Designing a minibinder against a PemK/MazF family toxin

The binder covers a surface made of a helix near the target's C-terminus and the strands and loops beside it. The target is a type II toxin-antitoxin system toxin of the PemK/MazF family, from Lactobacillaceae, and the binder is a helical protein of 88 residues. Every structure and binding effect described here is a computed prediction, not a measurement.

Target sequence: MTNIHPMQLYIANVPFDEGHISKVRPALVIEVTAQRVIVFKITSQHSNKSDFIQRLYYPIKQWQLAGLNEPSYVDTHRAYALTRERVFAYRPIGELTLLDVVNLSTFLKQQHFL

Starting binder: QEEFFFDLDDDELRELLRRLIRTFANSRGFSRDEEREIERAAPDDPEEGLLHALKILASNAGDSDRELSRLLRSFFRFIFSRFRRRRQ

Mutations are always in the binder. Each mutant is made from, and compared with, the working design, meaning the best one so far.

1. Is the binder predicted to bind the target better with F76Y + F80Y? No, far worse, with no reliable bound structure. Both positions lie on binder helix 5, where F76 rests against target M7, I30, L104, S105 and L108, and F80 against I30, E31, F40 and A79. Tyrosine adds a hydroxyl that may be costly to bury in such greasy surroundings, though either mutation could be responsible.

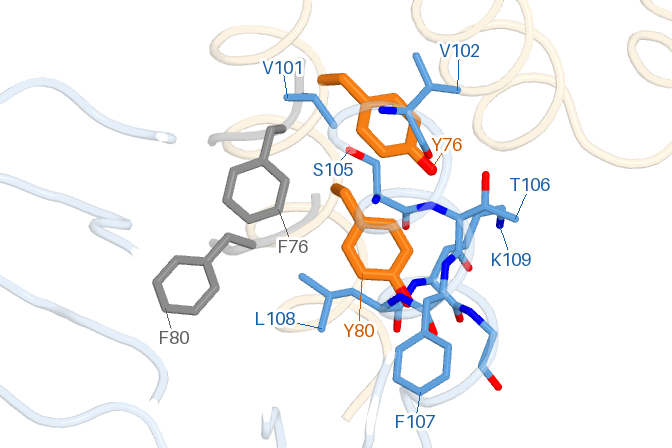
F76Y + F80Y overlaid on the earlier pose near target S105, L108 and K109, with old side chains gray, new ones orange and target residues blue. Here and below, any dashes link polar atoms that lie close in one sampled model; only those that persist from model to model count as bonds in the text.

2. Is predicted binding better after F76G + F83V, or not? It is much worse, and the binder finds no convincing placement. Glycine removes the ring at 76, while valine shortens the helix 5 side chain that meets target L108. Both probably leave hydrophobic surface uncovered, and glycine may also loosen the helix.

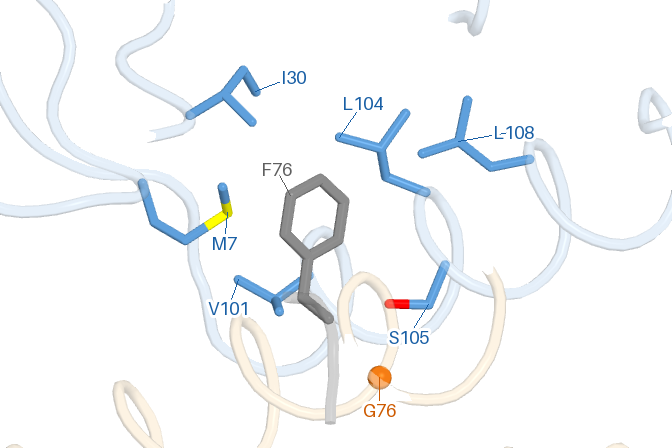
F76→G overlaid on the earlier pose, with target M7, I30, L104 and L108.

3. How would you characterise the binding outcome of L72M + F76T? Severely impaired in the prediction, with no dependable complex. L72, on helix 5, lies against target L98 and V102. Methionine preserves its hydrophobic character, so the small, polar threonine at 76 is the likelier culprit, although the pair is not separated.

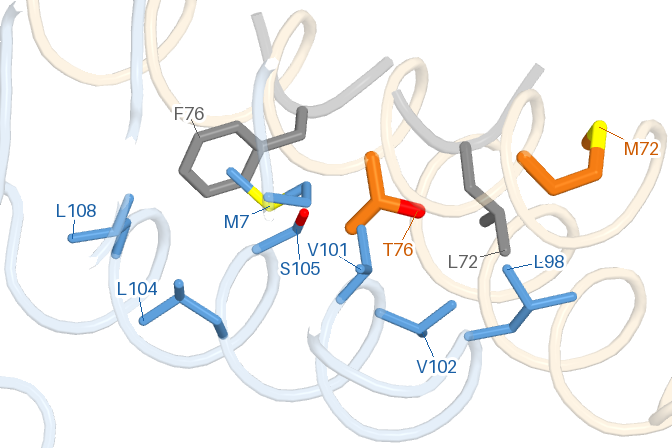
L72M + F76T overlaid on the earlier pose, with target L98, V102 and L108.

4. Should we expect better binding with E48Y + F80K? No, far worse, and the docking is uncertain. E48, on binder helix 4, only grazes target K109. F80 is much more involved, and lysine there would bring a charge to target I30 and F40, which plausibly matters more.

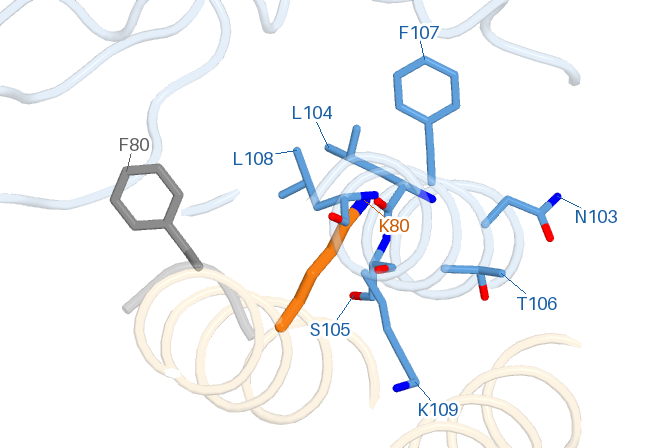
F80→K overlaid on the earlier pose, with target L104, S105 and L108.

5. After L51→N, is modelled binding better or not? It is much worse, with no trustworthy pose. L51 reaches from helix 4 to target S105, T106 and K109. These residues are polar, but their carbon atoms offer a packing surface that leucine apparently covers better than asparagine can.

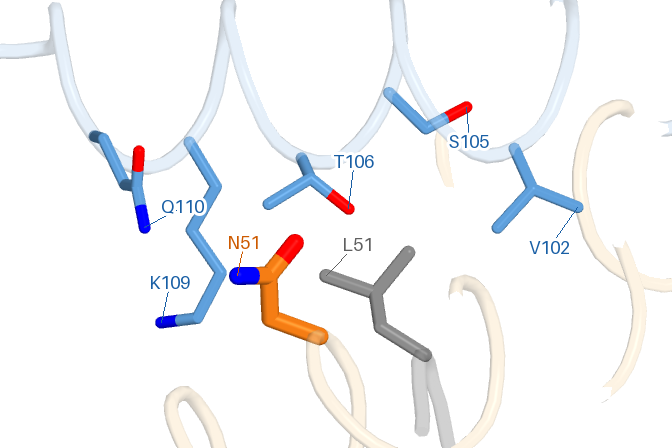
L51→N overlaid on the earlier pose, with target S105, T106 and K109.

6. What is the predicted binding outcome of R73→Y? Improved binding, and this mutant becomes the working design. On helix 5, the arginine's salt bridge to target E95 gives way to a ring resting on P6. Further along, binder R87 gains a hydrogen bond to the backbone of target T76. An exposed salt bridge competes with water, so it may be worth less than this packing.

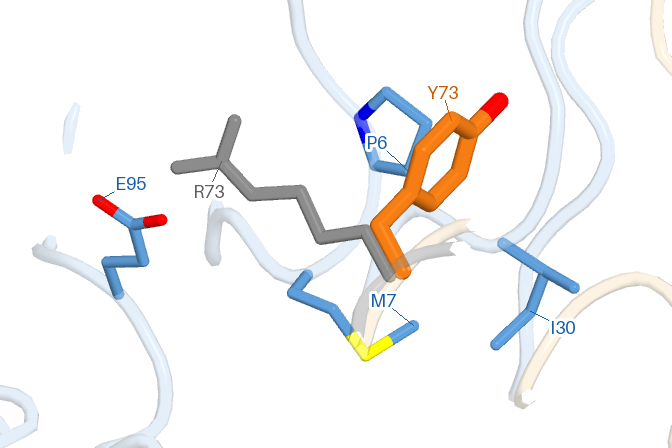
R73→Y with target P6, M7 and E95.

7. Does the model have the binder binding better with F80→N? No, far worse, and it cannot place the binder with confidence. In the working design, F80 covers target I30, I38, F40 and A79. This lone mutation suggests that the patch needs a large nonpolar partner, which fits the earlier tyrosine and lysine mutants too.

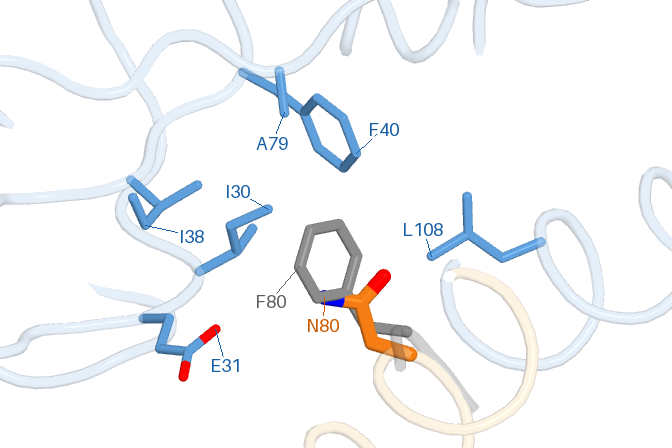
F80→N with target I30, I38, F40 and A79.

8. Is computed binding better after L68→N, or not? It is much worse, with no credible bound arrangement. L68, on helix 5, touches target L98. A polar amide would be a poor partner for that leucine and might also unsettle the binder's own packing.

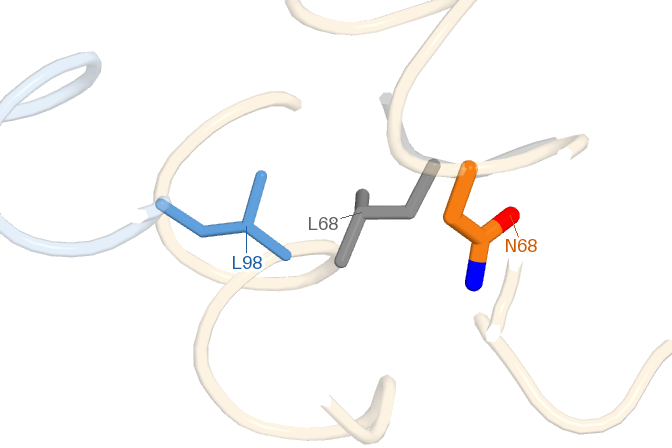
L68→N beside target L98.

9. How would you describe the binding outcome of D63N + F83W? Binding is predicted to improve, and both mutations join the working design. In its loop, N63 keeps the aspartate's contact with target T97 and hydrogen bond to the L98 backbone. W83 retains packing on target F40 and L108, reaches A79, and hydrogen-bonds to Q111, which phenylalanine merely touches. Binder E47 also recovers its salt bridge to target K109. The larger ring with its NH donor is an attractive explanation, but neither mutation is tested alone.

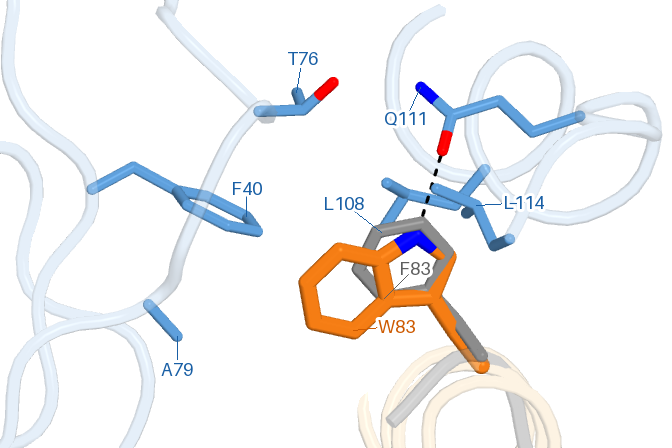
F83→W with target F40, A79, L108 and Q111.

10. Is the binder expected to bind better with F76V + I79D? No, far worse, and no reliable pose emerges. Valine is hydrophobic but probably too short to fill the space F76 occupies. One turn along helix 5, aspartate replaces an isoleucine lying against target S105 and K109. Any attraction to that lysine seems insufficient to rescue the pair.

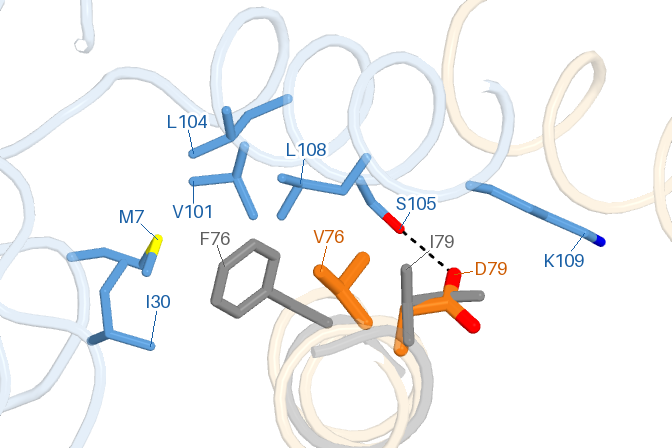
F76V + I79D with target I30, S105, L108 and K109.

11. Is predicted binding better after K55R + S69K, or not? Not better; it is about the same, so neither is kept. On helix 4, R55 keeps the lysine's contact with target V102, gives up L99, and hydrogen-bonds to N103 and T106. On helix 5, K69 packs against target L98, which serine only brushes, and forms a salt bridge with E95. Binder Y73 also bonds to E95, but the bridge from binder E47 to target K109 disappears. These gains and losses may cancel.

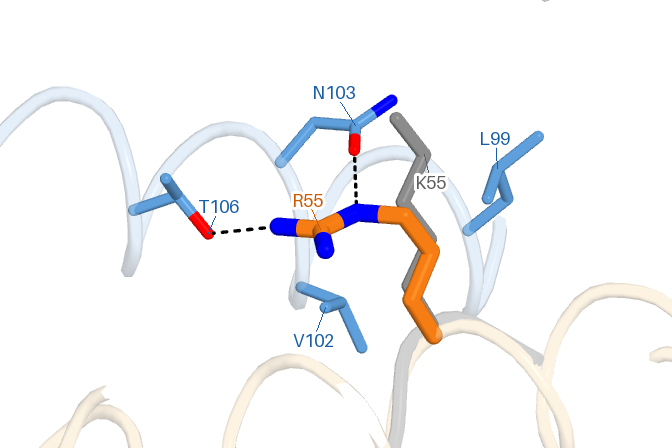
K55→R with target L99, V102, N103 and T106.

12. What binding outcome is computed for K55R + N63Q? Essentially unchanged binding, and the working design stays. R55 makes the same exchange as before. Q63 holds the asparagine's contacts and adds a hydrogen bond to the backbone of target L96. Extra hydrogen bonds at the rim perhaps do little more than replace bonds to water.

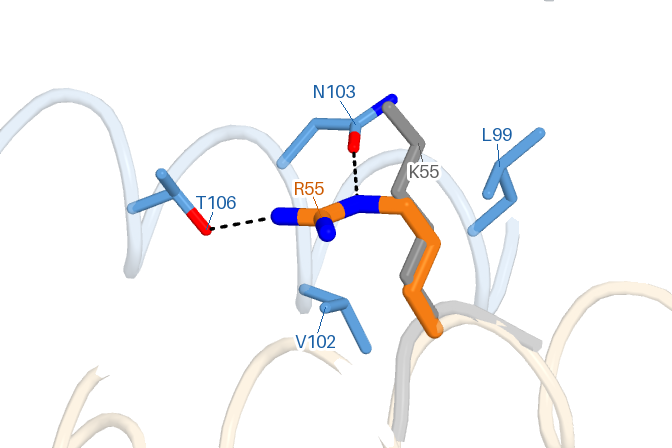
K55→R near target V102, N103 and T106.

13. Does the binder bind better, in the model, with L51K + Y73E? No, far worse. K51 keeps only target T106, losing the leucine's contacts with S105 and K109, and brings a positive charge near that lysine. E73 hydrogen-bonds to target H5, in place of a tyrosine that by now hardly meets P6. Other contacts shift, and binder R86 and R87 lose hydrogen bonds to the target backbone. The result echoes L51→N, though E73 may contribute.

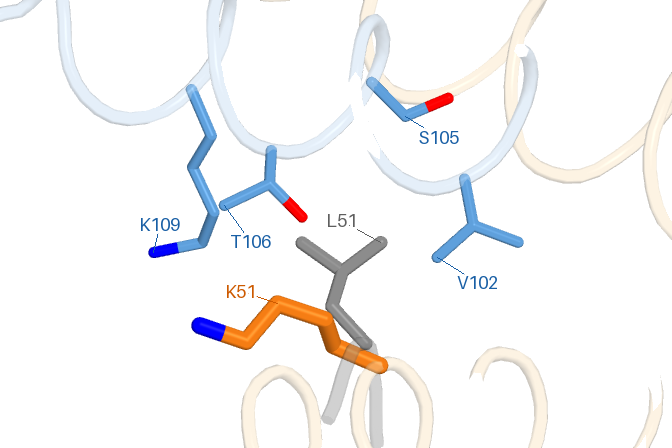
L51→K with target S105, T106 and K109.

14. After F76→D, is expected binding better or not? It is much worse. Aspartate hydrogen-bonds to target S105 but abandons the packing on M7, I30, L104 and L108. Binder L51 and I79 also lose their hold on target T106 and K109, respectively. Like the earlier mutants at 76, this points to a pocket that needs nonpolar bulk.

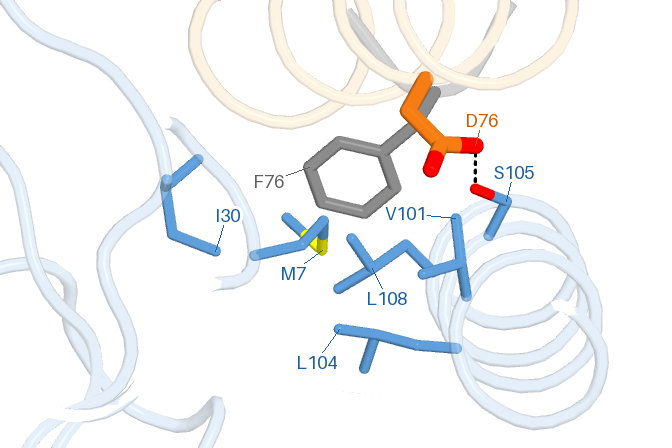
F76→D with target M7, I30, L104, S105 and L108.

15. How would you characterise the modelled outcome of S69I + W83Y? Greatly impaired binding is predicted, without a dependable pose. Isoleucine puts a branched side chain where serine skims target L98. Tyrosine may fail to reproduce the tryptophan's fit against F40, A79 and L108 or its bond to Q111. Either could be at fault.

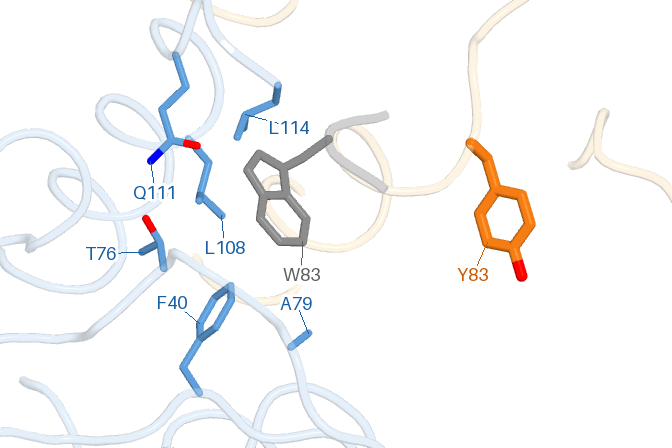
W83→Y overlaid on the earlier pose, with target F40, A79, L108 and Q111.

16. Is the binder predicted to bind better with L17M + L72T? Yes, far better, and both are kept. Position 17, on helix 2, has no lasting target contact before or after. T72 stays on target L98 and trades V102 for V101. Binder A58 now meets target L99, S69 meets L98, and Y73 hydrogen-bonds to E95, while binder L51, K55 and R86 lose contacts. The smaller threonine may let the helices settle differently, but M17 could act through the fold, and the contacts do not fully explain so large a gain.

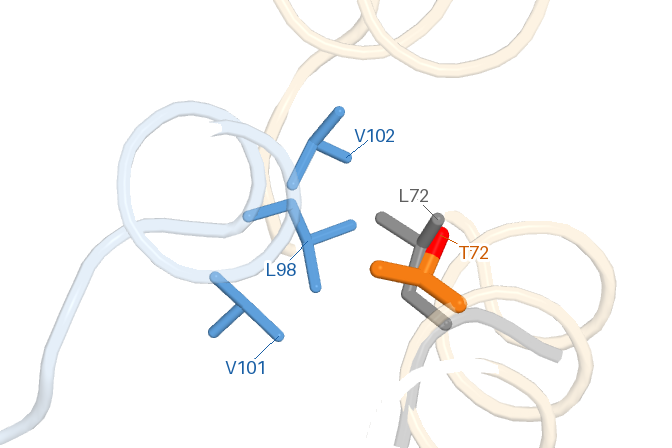
L72→T with target L98, V101 and V102.

This last mutant is the best overall. It carries L17M + D63N + L72T + R73Y + F83W, has a confidently modelled interface, and is predicted to bind far better than the starting design.

Final binder: QEEFFFDLDDDELRELMRRLIRTFANSRGFSRDEEREIERAAPDDPEEGLLHALKILASNAGNSDRELSRLTYSFFRFIFSRWRRRRQ

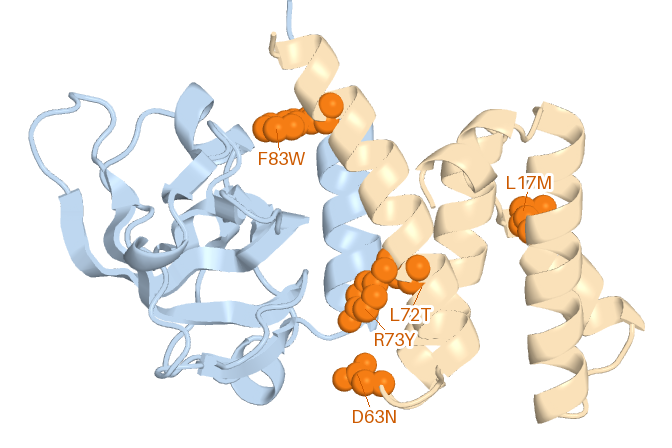
The whole final complex, with the target pale blue, the binder pale orange and the side chains that differ from the start as orange spheres.

What does this target want? The predictions favor phenylalanines at binder positions 76 and 80, the first against target M7, I30, L104 and L108, the second against I30, I38, F40 and A79. They also favor leucine at 51 along the target helix and at 68 against L98. Tyrosine is preferred to arginine at 73, and ends up packing on M7, L98 and V101 while bonding to E95. Tryptophan at 83, threonine at 72 and asparagine at 63 suit the best design, though each arrives with another mutation.

The predictions argue against small, polar or charged replacements at 76 and 80, and against polar ones at 51 and 68. Extra polar contacts from 55, 63 and 69 bring no clear predicted gain in the combinations tried.